The target was a nuclear transport factor 2 family protein from Streptomycetaceae.

Target sequence: MQHPDARTVVTDYVTLIAAGEREAAIALFAEDATWSYPGDLALSRTWRGKQEIFGDFLGQIGVLFAADGLPVITLTHVLADGPQAVAEWTTVGTAANGTAYENHCLGVFTVTDGLITAVREYLDTDHVARTLLA

Starting minibinder sequence: SSEALKEIKREFAKLFREFLEEMRKVNDPDLAEEAQEEMRYIVEEFNKLFGKALKNGSPDTIEALRELVEEFRELVRALREASQ

Modelled complex:
């Protein structure tokens, strides 16, 4: 059976998230996938399984943004090598406390049998601390 | 009413940040699981009501949002006390 490669899966994921297509984006993850958030922040840990990733982490991060400044995600680059793809994107919005937020993010995605099994995220954690978590 | 919703959202976000910080201090896995489940319920209900309020911000909907904020405040307070 042919599965889409890592470049395709990861491009589709970020594109779907940017378009607000949450259910379709979640379907690209394996049930036991992991997502590692960088740094030493309140959000900084390895989130394990779809329930934690989308129920406790990503599904709730919108709480940190102002209602009239919800984040806009733009995919800016994708590189791939075998089962891994690196995506770069920007997130632009307004933190709930009114401060402007813009981060340049990178994720290293591992894809197995057409599903994302691991994400290691990297971004400016100082900016997160001074805006979203301030 | 638009100002009320902005204020409610700002306060809810502040409590969410405090919740995340208190959860870093929790060493009891059963307490952590219970707190996470309660937080998930509160945030899900908040998002539903807030979405409804943006479309039609009745006084009843705004009051329900304030009650969720108080429920979240109590959860954060309980976690903070458990960490002492």
């Amino acid at each position: 059976m042919q599965h889409p490669d890592a470049r395709t899966v990861v491009t589709d994921y970020v594109t779907l998230i940017a378009a607000g297509e949450r259910e379709a984006a979640i379907a690209l993850f394996a049930e036991d996938a992991t997502w590692s958030y960088p740094g030493d922040l309140a959000l900084s840990r390895t989130w394990r399984g779809k329930q934690e990733i989308f129920g406790d982490f990503l599904g709730q991060i919108g709480v940190l943004f102002a209602a009239d400044g919800l984040p806009v995600i733009t995919l800016t680059h994708v590189l791939a090598d075998g089962p891994q793809a690196v995506a770069e994107w920007t997130t632009v919005g307004t933190a709930a406390n009114g401060t402007a937020y813009e981060n340049h993010c990178l994720g290293v995605f591992t894809v197995t049998d057409g599903l994302i099994t691991a994400v290691r995220e990297y971004l400016d954690t100082d900016h997160v601390a001074r805006t979203l978590l301030a | 009413s638009s100002e009320a919703l902005k204020e409610i959202k700002r306060e809810f976000a502040k409590l969410f940040r405090e919740f995340l910080e208190e959860m870093r201090k929790v060493n009891d896995p059963d307490l952590a699981e219970e707190a996470q489940e309660e937080m998930r319920y509160i945030v899900e209900e908040f998002n539903k009501l807030f979405g409804k309020a943006l479309k039609n911000g009745s006084p009843d909907t705004i009051e329900a949002l304030r009650e969720l904020v108080e429920e979240f405040r109590e959860l954060v307070r309980a976690l903070r006390e458990a960490s002492q």

All structures and binding outcomes described here were predicted computationally, and none was measured.

The first variant combined the binder substitutions K9→L and R40→L. In the starting design, K9 on helix 1 lay against target V63, while R40 on helix 2 touched target Q51 and formed a salt bridge with target D56. The result was a large predicted loss, and the starting design remained the incumbent. The variant could not be placed reliably on the target. Removing the salt bridge may have contributed, but the two effects were not separated.

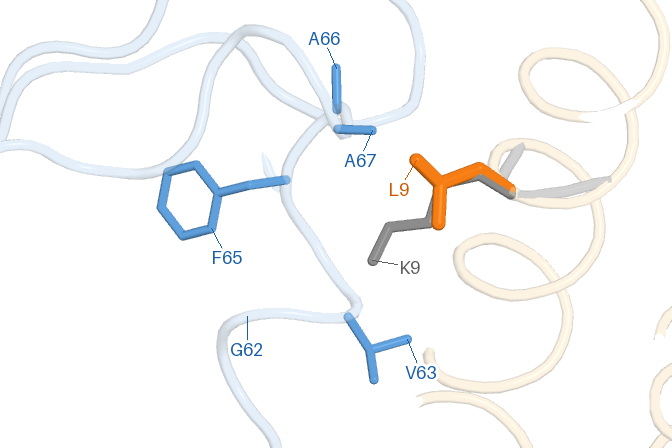
K9→L overlaid on the starting pose near target V63, F65 and A67, with the old side chain gray, the new one orange and target residues blue. In every panel, a dashed line is a polar contact in that particular model; some don't hold up in repeat predictions, and the text doesn't count them.

L20→I altered a helix 1 leucine that rested on target loop residues A42 and L43. It gave a predicted loss and was dropped. Isoleucine reached the same residues, and binder R40 added a contact with target G55, so the contacts did not explain the result. A β-branched side chain may have suited the helix less well.

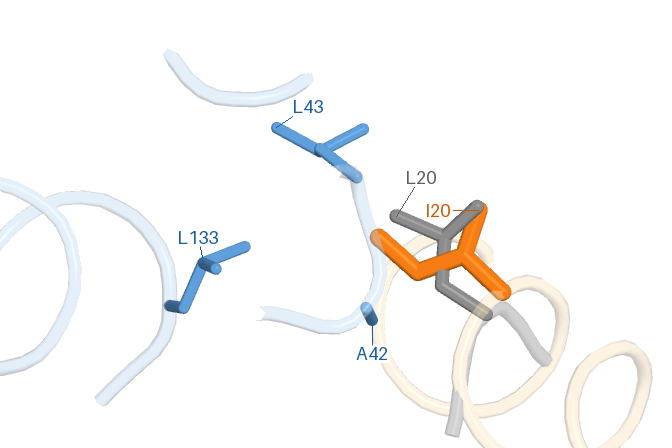
L20→I beside target A42, L43 and L133.

R24→E was paired with F50→M. On helix 1, R24 had formed a salt bridge with target D40, hydrogen-bonded to its backbone and touched target L41 and A42. On helix 2, F50 had leaned on target A67. A predicted loss left the incumbent in place. E24 made only a hydrogen bond to the target A42 backbone, and M50 had no persistent contact. Either the charge reversal near an aspartate or the missing aromatic packing could have been responsible.

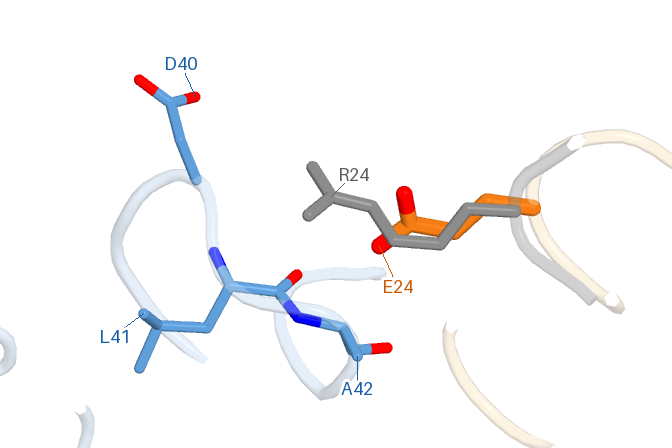
R24→E with target D40, L41 and A42.

L20→M and R24→Y together replaced the binder residues that met the target loop from D40 to L43. The predicted loss was large, and neither was kept. No dependable binding arrangement emerged. Tyrosine could not reproduce arginine's salt bridge, a plausible cost, although methionine may also have contributed.

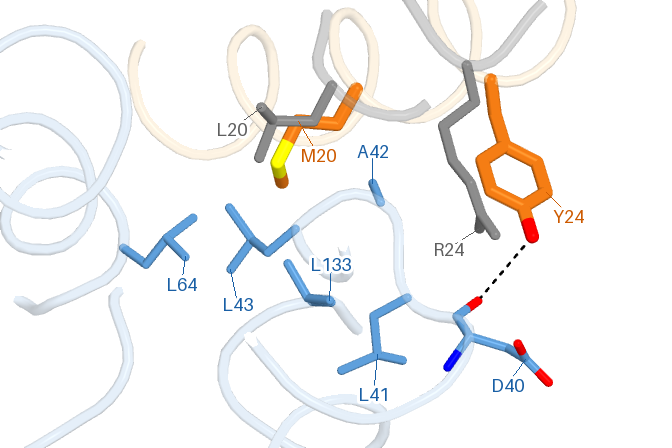
L20→M and R24→Y near target residues D40 to L43.

A13→I enlarged a helix 1 alanine that sat against target V63. This substitution alone caused a large predicted loss and was discarded. The binder's position on the target became uncertain, suggesting that a space suited to a methyl group could not hold a branched side chain.

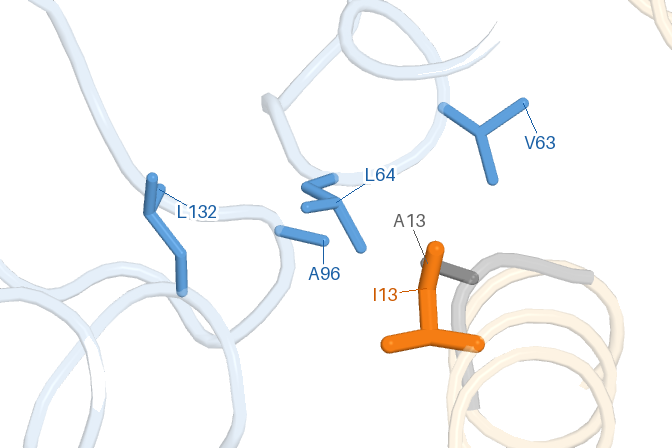
A13→I among target V63, L64, A96 and L132.

The next variant carried F16→L on helix 1 and V43→L on helix 2. F16 had contacted Q60, V63 and L64 on a target helix, and V43 had touched target Q60. The pair produced a large predicted gain and became the incumbent. L16 preserved the phenylalanine's contacts, while binder L43 reached target G59 as well as Q60. Elsewhere, binder K6 gained contact with target D68, and binder K9 hydrogen-bonded to the target F65 backbone. Less bulk at 16 and more reach at 43 may have seated the helices better, though neither substitution was tested alone.

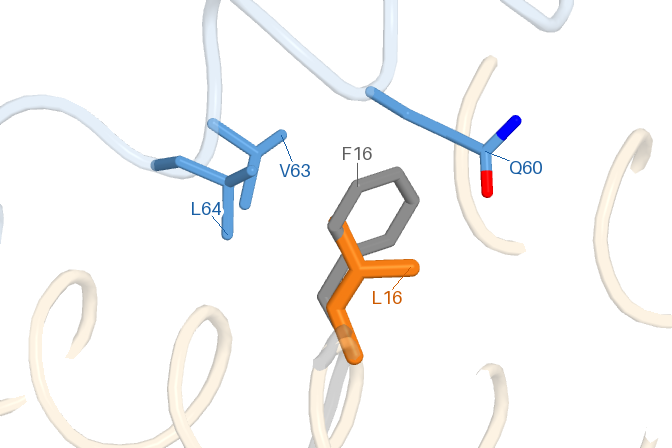
F16→L with target Q60, V63 and L64.

On this background, K9→M replaced a lysine that hydrogen-bonded to the backbone of target G62 and F65 and touched target V63 and A67. A predicted loss followed, so lysine stayed. Methionine retained only the V63 contact. Its side chain cannot donate hydrogen bonds, which probably mattered beside this accessible stretch of target backbone.

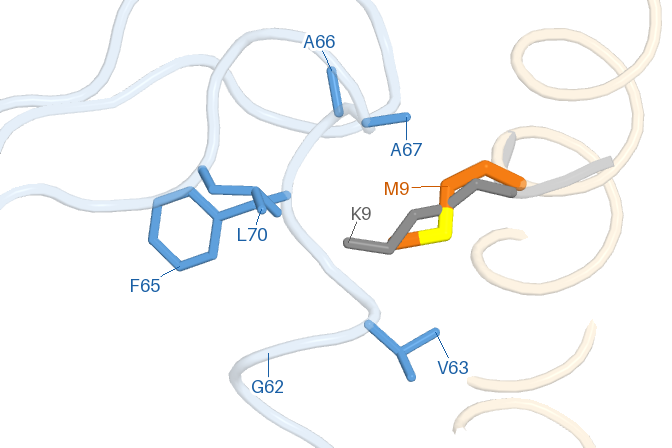
K9→M near target G62, V63, F65 and A67.

L20→F and L43→Y exchanged two binder leucines for aromatic residues. The former had touched target A42 and L43, the latter target G59 and Q60. The variant was set aside after a large predicted loss. F20 additionally reached target W47, while Y43 added target V63 and a hydrogen bond to the target G59 backbone. However, binder K6 lost its packing against target D68, and binder K9 lost its contacts with target G62 and A67. The larger rings may have gained local contacts by shifting the rest of the interface.

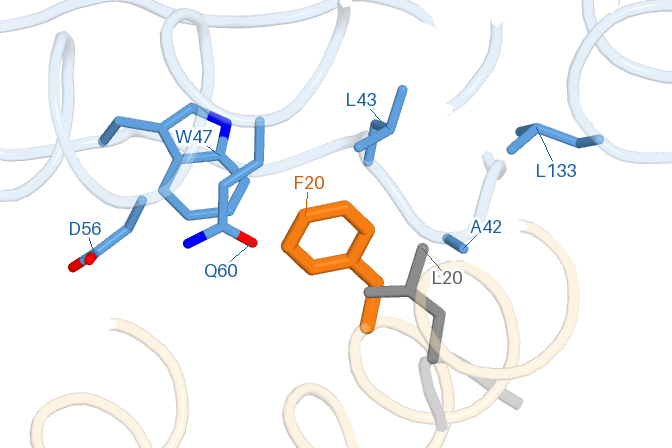
L20→F with target A42, L43 and W47.

L43→F and N47→D both fell on helix 2, where L43 met target G59 and Q60 and N47 only grazed target G59 and V63. The outcome was a predicted loss, and the incumbent stood. F43 kept the leucine's contacts and added target V63, while D47 made no lasting contact. The contacts offered no clear explanation, although ring bulk or the added negative charge could have been unfavorable.

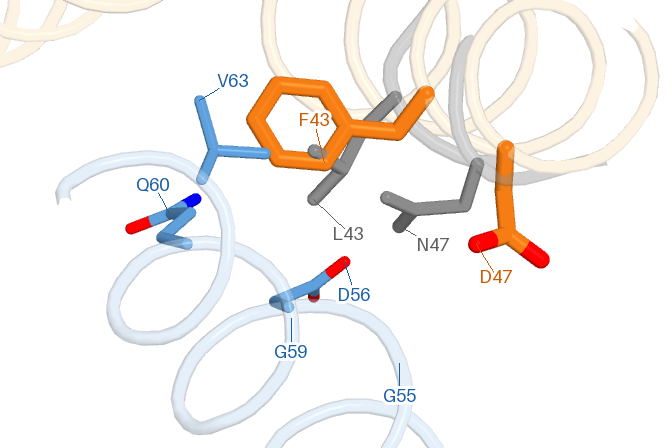
L43→F and N47→D facing target G59, Q60 and V63.

L43→D changed only the binder leucine that covered target G59 and Q60. It brought a large predicted loss and was rejected. Aspartate merely brushed target G55 and V63. Binder K9 also lost its hydrogen bond to target G62, although binder R24 picked up target L41. A short, charged side chain probably gave up nonpolar packing and was costly to shield from water.

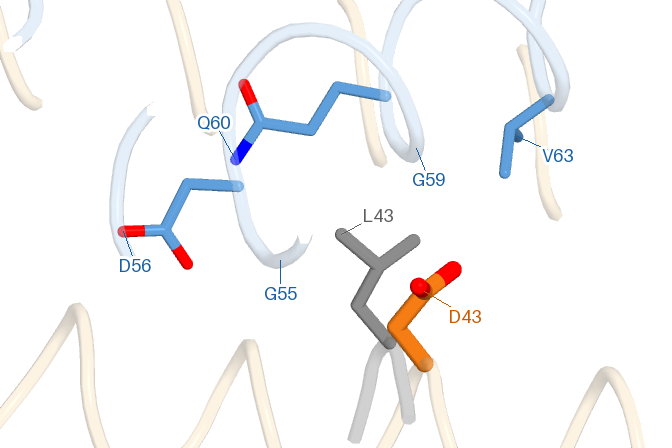
L43→D near target G55, G59, Q60 and V63.

A13→F introduced a ring where the incumbent's alanine touched target V63 and L64. The predicted loss was again large, and alanine was retained. No reliable complex was obtained. Together with the isoleucine result, this suggested that binder position 13 had little room for added bulk, even when that bulk was hydrophobic.

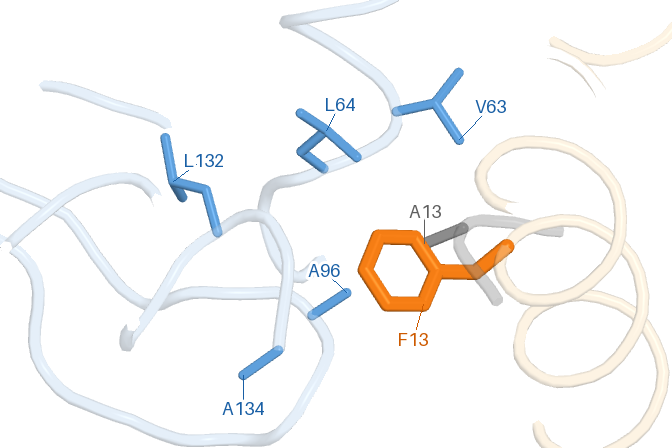
A13→F among target V63, L64, A96 and L132.

K6→E reversed the charge of a helix 1 lysine that lay against target D68 and formed a salt bridge with it. The variant showed a predicted loss and was not adopted. E6 had no stable target partner, and binder K9 lost its contacts with target G62 and A67. The charge pair had probably helped hold this end of the helix against the target loop.

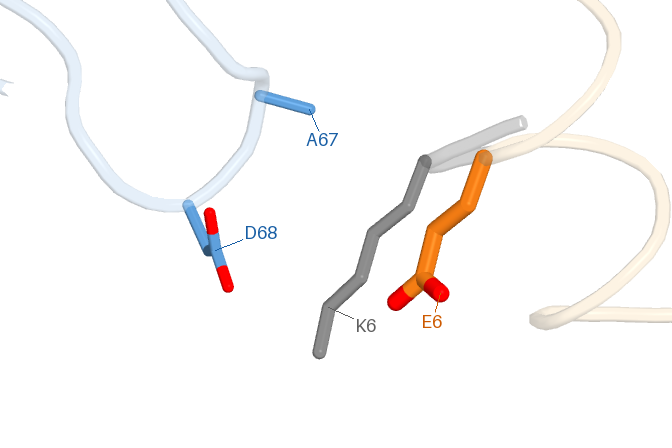
K6→E beside target A67 and D68.

K9→H replaced the lysine that hydrogen-bonded to the target backbone at G62 and F65 and contacted target V63 and A67. A predicted gain made this variant the incumbent. Histidine hydrogen-bonded to the backbone of target V63 and F65 and rested against target A66 and A67. Binder Q36 gained contact with target D56, while binder A13 and L20 lost target V63 and A42, respectively. The polar ring may have helped by combining compact packing with hydrogen bonding that neither methionine nor leucine could supply.

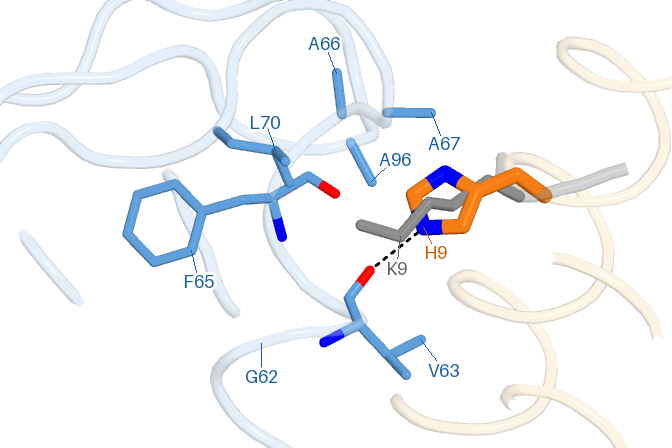
K9→H with target V63, F65, A66 and A67.

R17→M and R40→E were then introduced together. R17 on helix 1 had lain against target L133 and A134 and hydrogen-bonded to the A134 backbone, while R40 had touched target Q51 and paired with target D56. They incurred a large predicted loss and were not carried forward. M17 kept the packing without the hydrogen bond, and E40 placed a negative charge beside target D56. Binder Q36 and L43 also lost target D56 and G59, respectively. Charge repulsion was a likely contributor, but its share could not be isolated.

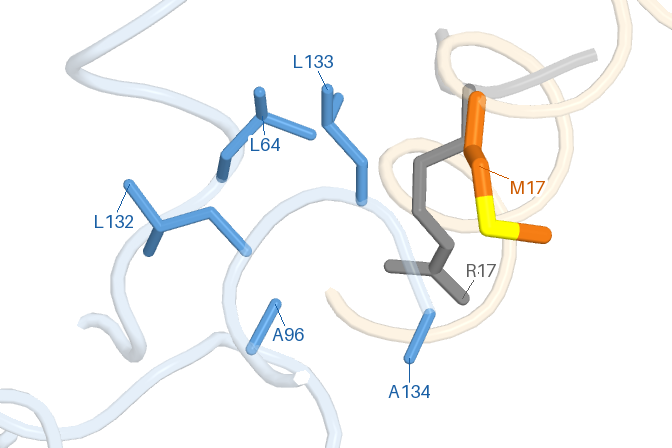
R17→M near target L132, L133 and A134.

M39→N altered a helix 2 methionine that made only marginal contact with target Q60. Predicted binding was essentially unchanged, and the incumbent was kept. Asparagine hydrogen-bonded to Q60, and binder L43 gained contact with target V63. The new bond may only have repaid the cost of separating polar groups from water.

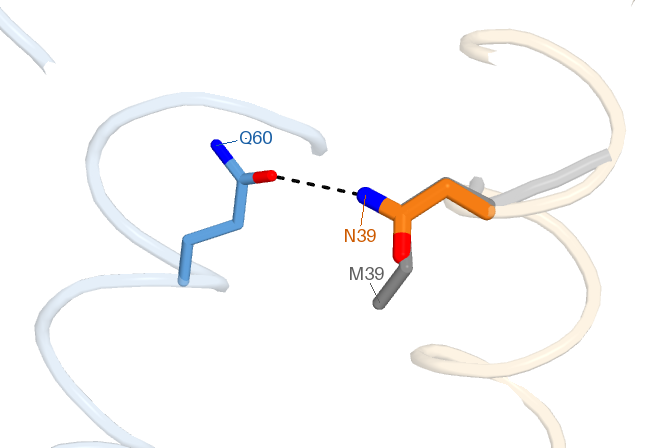
M39→N beside target Q60.

L20→N put a polar side chain in place of the binder leucine resting on target L43. This led to a predicted loss, and leucine stayed. N20 touched target A42 and L43 and hydrogen-bonded to target Q60. Other contacts appeared, and the hydrogen bond from binder R17 moved from the target A134 backbone to that of L133. However, binder K6 lost its salt bridge and binder L16 lost target L64, which may have outweighed the additions.

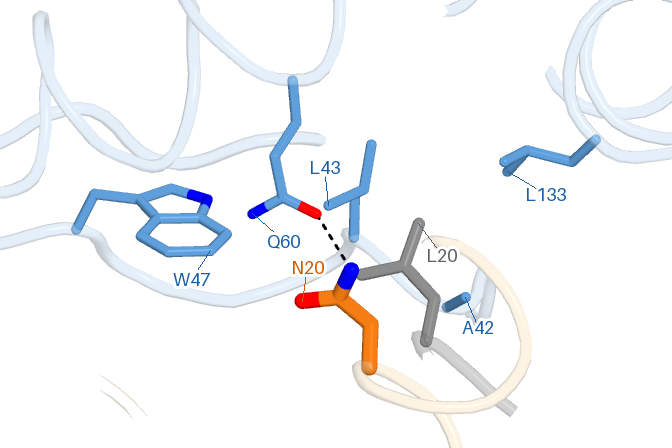
L20→N with target A42, L43 and Q60.

K55→A shortened a helix 2 lysine that had no sustained contact with the target. Predicted binding stayed about level, and the substitution was not adopted. Alanine likewise found no partner, consistent with a position outside the interface.

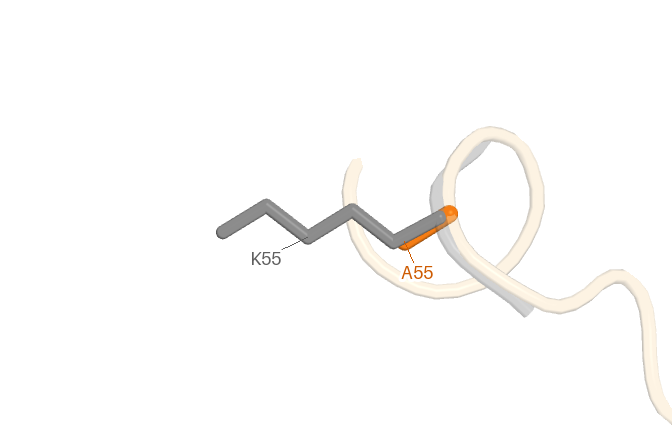
K55→A, with no target residue close enough to be drawn.

The best design overall carried K9→H, F16→L and V43→L. It showed a large predicted gain over the starting design, and its interface was modelled with confidence.

Final minibinder sequence: SSEALKEIHREFAKLLREFLEEMRKVNDPDLAEEAQEEMRYILEEFNKLFGKALKNGSPDTIEALRELVEEFRELVRALREASQ

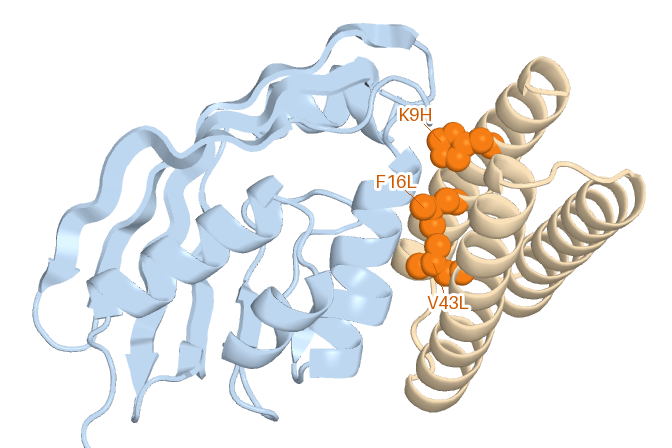
The final complex, with the target pale blue, the binder pale orange and side chains that differ from the start shown as orange spheres.

The predictions favored a binder with a closely fitted nonpolar center. Leucines at binder positions 16 and 43, introduced together, covered target G59, Q60, V63 and L64, with binder F12 also against V63. Binder L20 and F50 extended the packing to target L43 and A67. Position 13 was best left as alanine, and position 9 favored histidine, which both packed against the target loop and hydrogen-bonded to the backbone.

Around this center, the favored design kept positive side chains: binder K6, R24 and R40 paired with target D68, D40 and D56, respectively, and binder R17 bonded to the target A134 backbone. Of these, only K6 was tested alone. The predictions argued against acidic residues facing those aspartates, bulk at binder position 13, purely nonpolar side chains at 9, aspartate at 43 and every replacement tried for L20. Variants with aromatic rings at 20 or 43 also fared worse despite added contacts, although each carried two substitutions.